Designing a minibinder against a DsrE/DsrF/DrsH-like family protein

A methionine, long, flexible and nonpolar, sits beside a charged glutamate on a helix of our target, a DsrE/DsrF/DrsH-like family protein from Neokomagataea. Across this largely helical site lies a minibinder of 91 residues. All the structures and binding changes we discuss come from computer prediction, and none from a laboratory measurement.

The target sequence: MSKPLFISLADNSWQRAHYAFVLAASSLSIGRPVTLFAGGLSVFSLTHQWSNLINITPDHVLIDRNVASLQELRDACLEMGGVFLACEAGMALAKIMPEDLIDGVEASGMVRFLAEIGDNSMIVV

The starting binder: PREYDRRFDELSDNPNEEEGEIAVEALLEALEDAIRFAERIGDEKLKRKYETILWLHFKLFGGSGLAAMEIYKGVREDFREAEREYERRRR

Structure prediction before any mutation:
């Protein structure tokens, strides 16, 4: 089994979220397990409607330029077994409820995430 | 033993353009077999996983031979494990 990749997403930027999902999908496609933790207002990247992210590239622009959409990337990650964690404190800050999260996302705290990382490295996007 | 495994095992660690094309062909054949396997055993989730890997290879990596090399290694291991897991459940 390949070494797992742990990604912490801390920013409400659409651009950073999109790239984090590119990293996650790419890692999963070459056999590396992925756990992504969305902290703070980055929890909006794991919601059905991501309109509260900032600097959003509209889907029609992505289609025109043959770039994978946020939804396509998130779905691909989940289909390949990626684990998405939404920070409980971040959800409270953002005033989002569990039903606002896309299917397959688990609510979690930072301490649980750090415990799961163990001795492995983490990257922050 | 599958023919695409043999073709892949003959590739160098630093593939040239022709070897990259062979890697892409091996990946496509392996994914086709894996998808057919998932269909045969009725595992829709497993089928979607392999279809997703196929889609991603072209969408994110442009059908790159170098990407195909790395993806093939992962797919082969995963597919072999899926076959072993299925066999264990049937015994």

The binder meets the target with its third helix. Binder Arg48 forms a salt bridge with target Glu79, while binder Lys49, Thr52, Ile53 and Leu56 gather around that target methionine, Met80. The binder's Trp55, Lys59, Leu60 and Phe61 reach the target's Glu72, Asn66, Leu73 and Ser26, respectively. Each variant is made by editing the best binder so far, which we call the template.

Problem: Does p.Lys49Gln leave predicted binding unchanged?

Solution: Yes, essentially, so the template stays. The lysine rests on target Met80, whereas glutamine lies against target Glu79 and hydrogen bonds to its backbone. Binder Leu56 also exchanges target Met80 for Ser29, and the gains and losses may simply cancel.

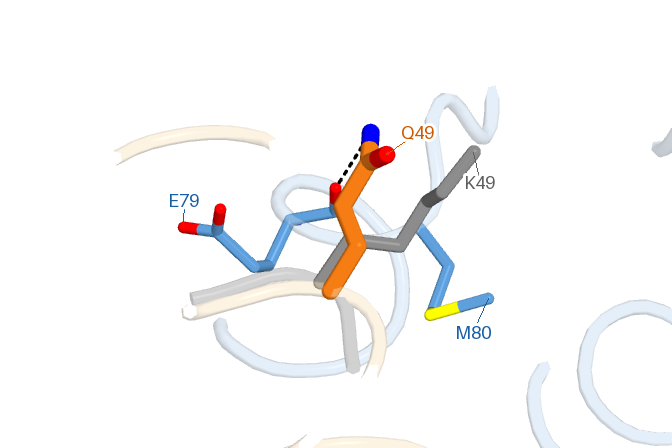
The p.Lys49Gln edit beside target Glu79 and Met80, with the old side chain gray, the new one orange and target residues blue. In every panel, a dashed line is a polar contact in that particular model; a bond that most other predictions lack is treated as absent in the text.

Problem: Would the p.Lys59Gln variant be expected to bind less well than the template?

Solution: Yes, far less well. Binder Lys59 hydrogen bonds to Asn66 and leans on Ala68 in a target loop. With glutamine, the binder cannot be placed reliably, which suggests that this loop suits the reach or charge of lysine.

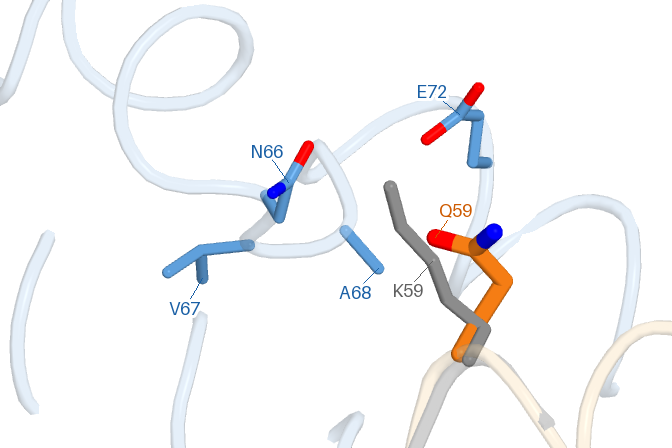
The p.Lys59Gln edit near target Asn66, Val67, Ala68 and Glu72.

Problem: A basic question, but what does p.Leu60Thr/p.Ile71Leu do to predicted affinity?

Solution: It reduces it sharply. In the template, binder Leu60 meets target Leu73, and Ile71, on the binder's fourth helix, grazes target Ser29 and Ile30. The variant's position is uncertain. A smaller, more polar threonine may be a poor partner for leucine, though either edit could be responsible.

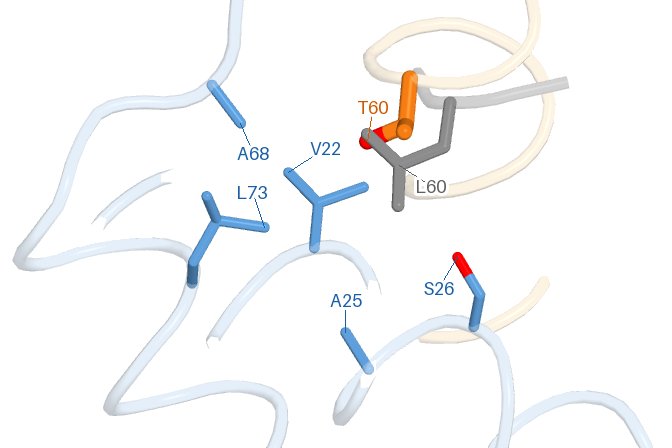
The p.Leu60Thr edit among target Val22, Ala25 and Leu73.

Problem: Is modelled binding the same after p.Phe61Val?

Solution: No, it goes down. The binder's phenylalanine ring lies against target Ser26, and with valine no dependable arrangement emerges. Valine branches close to the backbone and may sit awkwardly in this helix, but we have no new contacts to check that against.

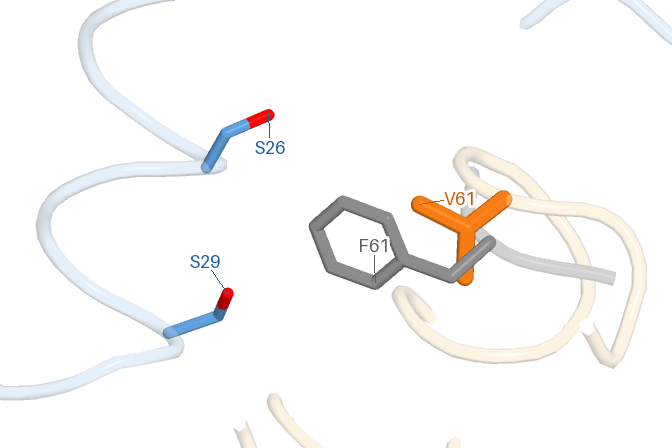
The p.Phe61Val edit opposite target Ser26 and Ser29.

Problem: Should we expect p.Leu60Ala to bind less well than the template?

Solution: Yes, the prediction is much poorer, and it leaves the binder's placement in doubt. This edit isolates binder position 60. Alanine's lone methyl group probably cannot span the gap to target Leu73 that leucine fills.

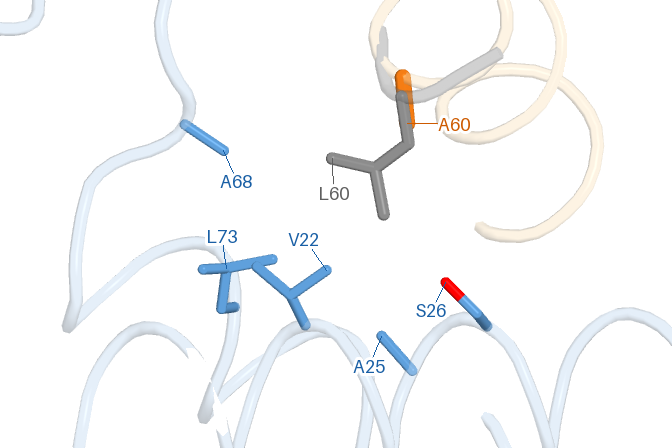
The p.Leu60Ala variant laid onto the template's pose, near target Val22, Ala25 and Leu73.

Problem: What does p.Lys49Gln/p.Leu60Met do to computed affinity?

Solution: It lowers it. Binder Gln49 again finds the backbone of target Glu79, while binder Met60 keeps target Leu73 and adds Val22. Since the glutamine alone is neutral, suspicion falls on methionine, whose flexible, unbranched chain may fit less snugly despite the added contact.

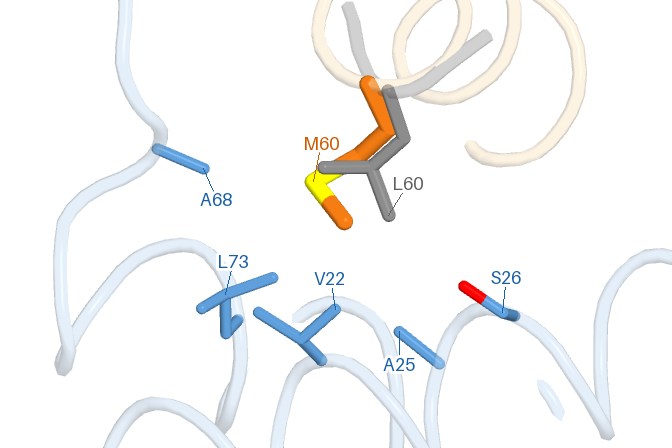
The p.Leu60Met edit with target Val22, Ala25 and Leu73.

Problem: Does p.Arg48Lys/p.Lys49Pro leave predicted binding where it is?

Solution: No, it falls steeply. The original residues engage target Glu79 and Met80, and the variant yields no trustworthy complex. Proline lacks the backbone amide hydrogen that a helix uses, and lysine may form the salt bridge less well than arginine. We cannot separate these possibilities.

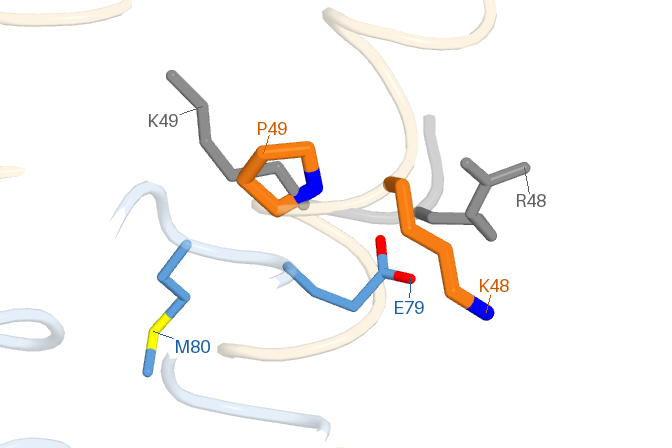
The p.Arg48Lys/p.Lys49Pro edits beside target Glu79 and Met80.

Problem: Would p.Leu56Met/p.Phe61Ser be predicted to bind less well than the template?

Solution: No, about as well, and we still keep the starting design. Binder Leu56 touches target Ala25 and Met80, and methionine extends that patch to Leu28, Ser29 and Ala76. Binder Ser61, however, lets go of target Ser26, and binder Leu60 shifts from target Leu73 to Ala25. A gain in one place may be masking losses in others.

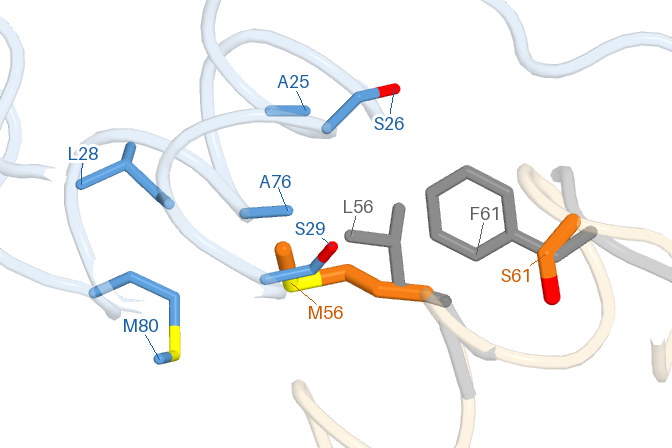
The p.Leu56Met/p.Phe61Ser edits across target Ala25, Ser26, Leu28, Ser29, Ala76 and Met80.

Problem: Forgive a simple question, but what does p.Ile35Met/p.Lys49Gln do to modelled affinity?

Solution: It raises it, and both edits enter the template. Binder Gln49 makes its familiar exchange of target Met80 for Glu79 and the backbone hydrogen bond. That alone is neutral, so binder Met35 appears to matter, by itself or in combination. Yet this position, on the second helix, has no lasting contact with the target before or after. The contacts do not explain the gain.

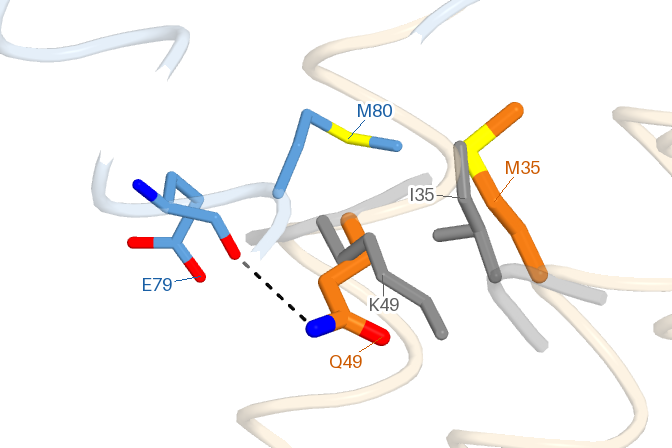
The p.Ile35Met/p.Lys49Gln edits, with target Glu79 and Met80.

Problem: Does p.Phe61His/p.Gly74Ala leave computed binding unchanged?

Solution: No, it goes up, and we carry both edits forward. Histidine keeps a ring against target Ser26 and adds a hydrogen bond to target Ser29. On the binder's fourth helix, alanine settles against target Ile30, which glycine only skims. Both changes make chemical sense, and this variant alone cannot divide the credit.

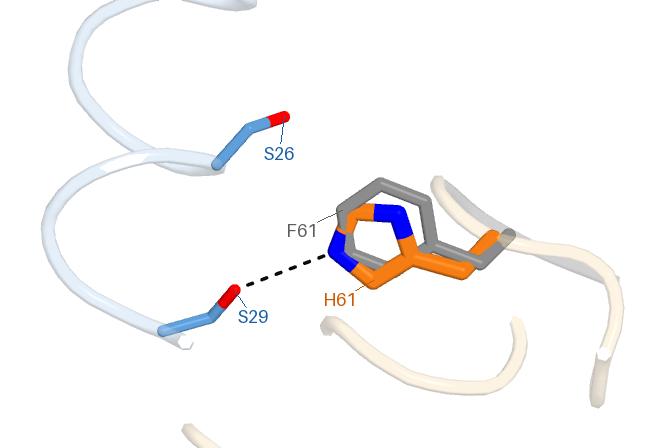
The p.Phe61His edit facing target Ser26 and Ser29.

Problem: Would p.Lys59Thr/p.Leu60Ser/p.Ile71Asn be expected to bind less well than this template?

Solution: Yes, by a wide margin, with no credible placement on the target. The edits remove the lysine that holds target Asn66, Val67 and Ala68, the leucine against target Leu73, and the isoleucine near target Ile30. Short polar replacements probably supply too little reach and nonpolar surface, in keeping with the single edits at binder positions 59 and 60.

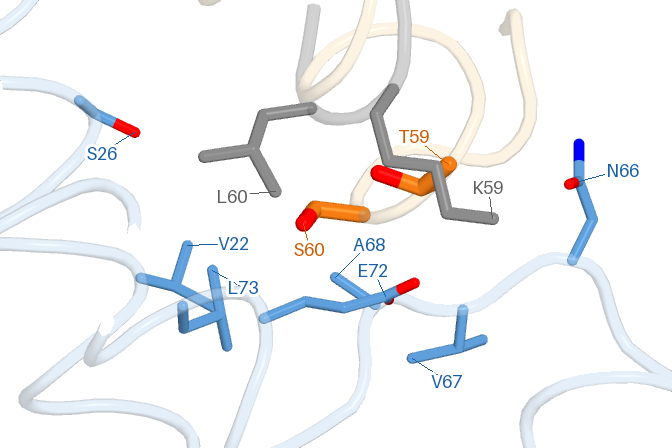
The p.Lys59Thr/p.Leu60Ser edits near target Asn66, Val67, Ala68 and Leu73.

Problem: What does the reversal p.His61Phe do to predicted affinity?

Solution: It leaves it about the same, so the template retains histidine. Phenylalanine still covers target Ser26 but gives up the hydrogen bond to target Ser29. We can infer that this bond adds little, and that binder Ala74 probably supplies most of the gain from the earlier pair.

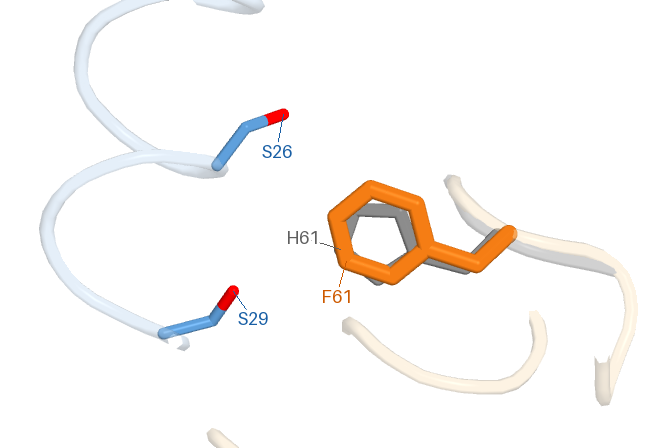
The p.His61Phe edit next to target Ser26 and Ser29.

Problem: Does modelled binding hold steady with p.Lys45Met?

Solution: No, it drops a long way. Both lysine and methionine, here on the binder's third helix, merely brush target Glu79, so direct contacts do not account for the result. One possibility is that a longer-range attraction to the glutamate is lost.

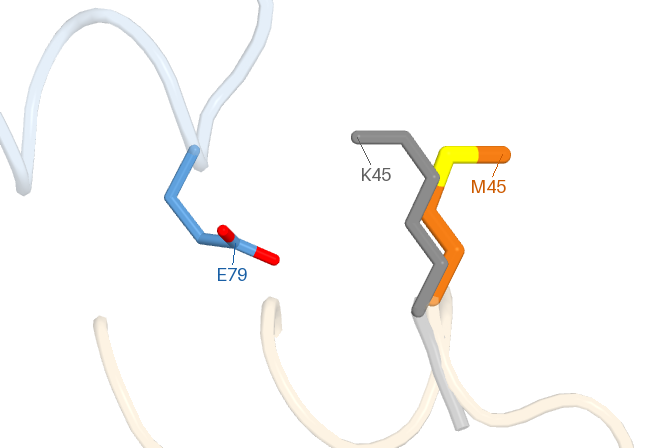
The p.Lys45Met edit near target Glu79.

Problem: Would p.Arg48Lys/p.Leu60Phe/p.Ala74Gly bind less well than the template, as predicted?

Solution: Yes, far less well, and its position on the target is unresolved. The replaced residues supply the salt bridge to target Glu79 and the packing against target Leu73 and Ile30. Phenylalanine may be too bulky for its space and glycine too small, but no edit can take the blame alone.

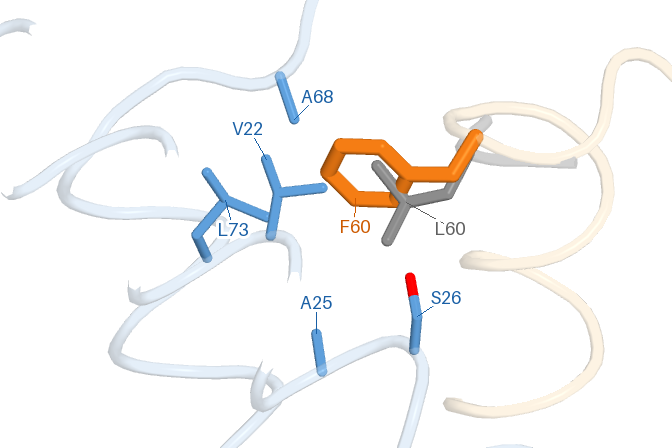
The p.Leu60Phe edit among target Val22, Ala25, Ala68 and Leu73.

Problem: Put simply, what does p.Lys45Arg/p.Ala74Glu do to expected affinity?

Solution: It reduces it greatly. Binder Arg45, like the lysine, hardly reaches target Glu79. Binder Glu74 keeps contact with target Ile30 and adds Gly31, but placing a charge beside a nonpolar side chain may be costly. Arginine could also contribute, in which case positive charge alone is not enough at binder position 45.

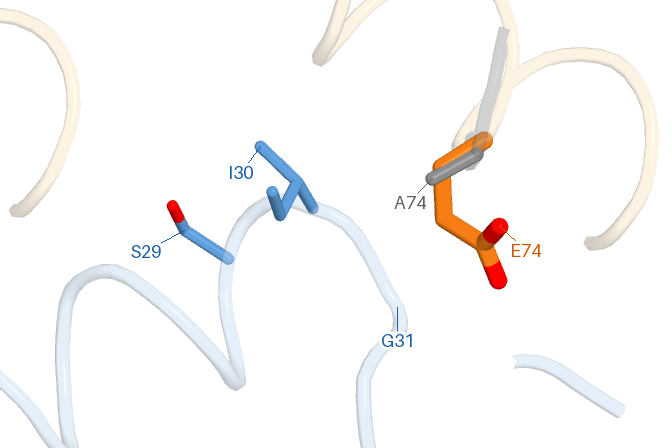
The p.Ala74Glu edit beside target Ser29, Ile30 and Gly31.

Problem: Does p.Ile22Leu/p.Gln49Lys/p.Ala74Gly leave predicted binding unchanged?

Solution: No, it declines. Binder position 22 has no stable target contact with either residue. Binder Lys49 keeps target Met80 but loses Glu79 and its backbone hydrogen bond, and binder Gly74 only grazes target Ile30. Elsewhere some contacts form, while binder Trp55 and Lys59 lose target Ala68 and Val67, respectively. The result fits a useful role for the alanine without isolating it.

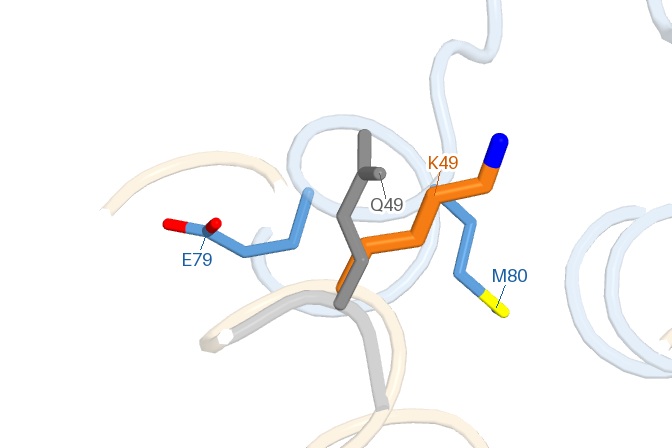
The p.Gln49Lys edit with target Glu79 and Met80.

Problem: Would the p.Leu56Met variant be expected to bind less well than the template?

Solution: No, it is predicted to bind better, and it becomes the template. Going in, binder Leu56 rests only on target Ser29. Methionine keeps that contact and reaches target Ala25 and Met80, while binder Leu60 also picks up Ala25. The longer, pliable chain seems suited to bridging these target helices, which suggests that serine at binder position 61 may have offset its benefit earlier.

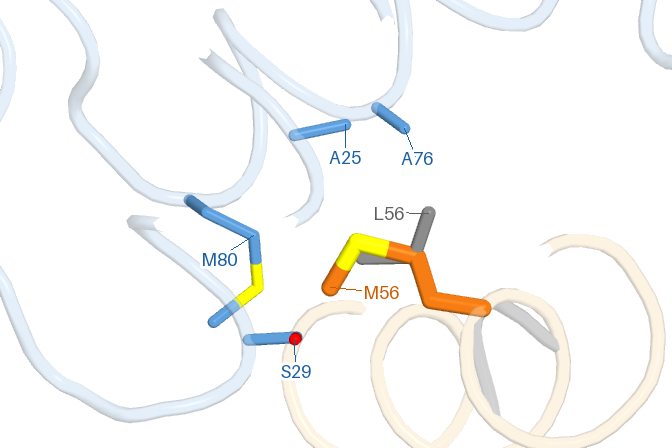
The p.Leu56Met edit among target Ala25, Ser29, Ala76 and Met80.

Problem: Excuse another basic question, but what does p.Gly20Lys/p.His57Phe/p.Leu60Ile do to computed affinity?

Solution: It raises it, and all three edits are kept. Binder Ile60 holds on to target Leu73, though it loses Ala25. Binder positions 20 and 57 make no consistent target contact before or after, so the contacts leave the gain unexplained. Replacing glycine may steady the second helix, phenylalanine may improve the binder's own packing, or isoleucine may fit better.

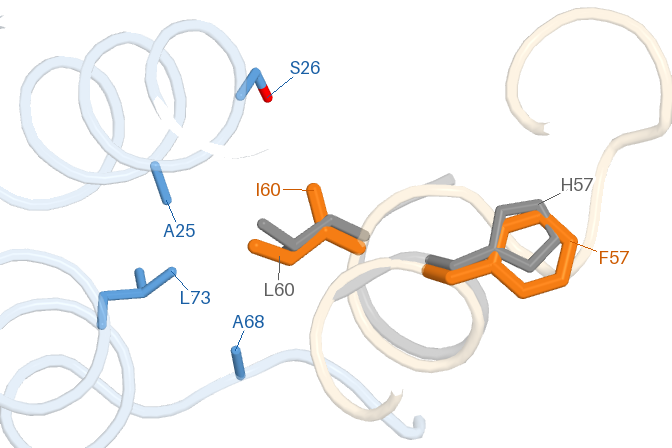
The p.His57Phe/p.Leu60Ile edits, with target Ala25, Ser26, Ala68 and Leu73.

This variant is the best overall. It is predicted to bind far better than the start, with a confidently modelled interface, and it carries p.Gly20Lys/p.Ile35Met/p.Lys49Gln/p.Leu56Met/p.His57Phe/p.Leu60Ile/p.Phe61His/p.Gly74Ala.

Its sequence: PREYDRRFDELSDNPNEEEKEIAVEALLEALEDAMRFAERIGDEKLKRQYETILWMFFKIHGGSGLAAMEIYKAVREDFREAEREYERRRR

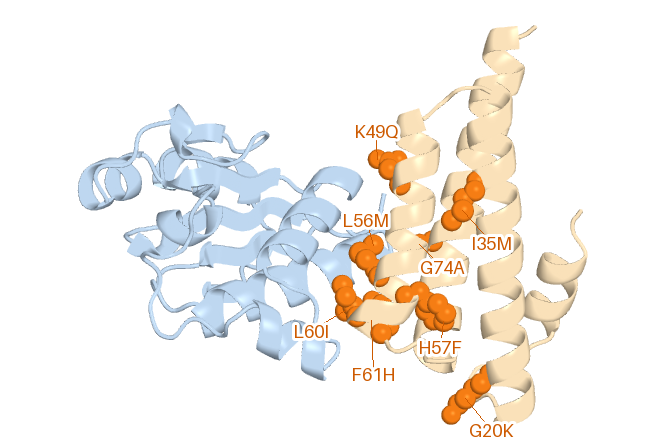
The whole final complex, with the target pale blue, the binder pale orange and the side chains that differ from the start as orange spheres.

So what does this target want? The predictions favor a binder helix with a largely nonpolar centre. Binder Thr52, Ile53 and a flexible Met56 surround target Met80, while binder Trp55 spreads over target Ala68, Glu72 and Ala76. Against target Leu73, they favor a branched aliphatic residue, leucine or isoleucine, at binder position 60.

Around that centre they favor long polar side chains. The clearest case is binder Lys59 at target Asn66, while binder Arg48 and Gln49 engage target Glu79, and binder Lys45 is worth keeping despite its faint contact. At binder position 61, either histidine or phenylalanine serves against target Ser26. On the fourth helix, binder Ile71 meets target Ser29, and a small nonpolar Ala74 appears to suit target Ile30.

In the binder, the predictions argue directly against methionine at 45, glutamine at 59, alanine at 60 and valine at 61. Less certainly, because these come with other edits, they disfavor proline at 49, lysine at 48, glycine or glutamate at 74, and polar, aromatic or methionine side chains at 60. They also suggest looking beyond the interface, to positions such as the binder's 35, since extra contacts alone do not assure better predicted binding.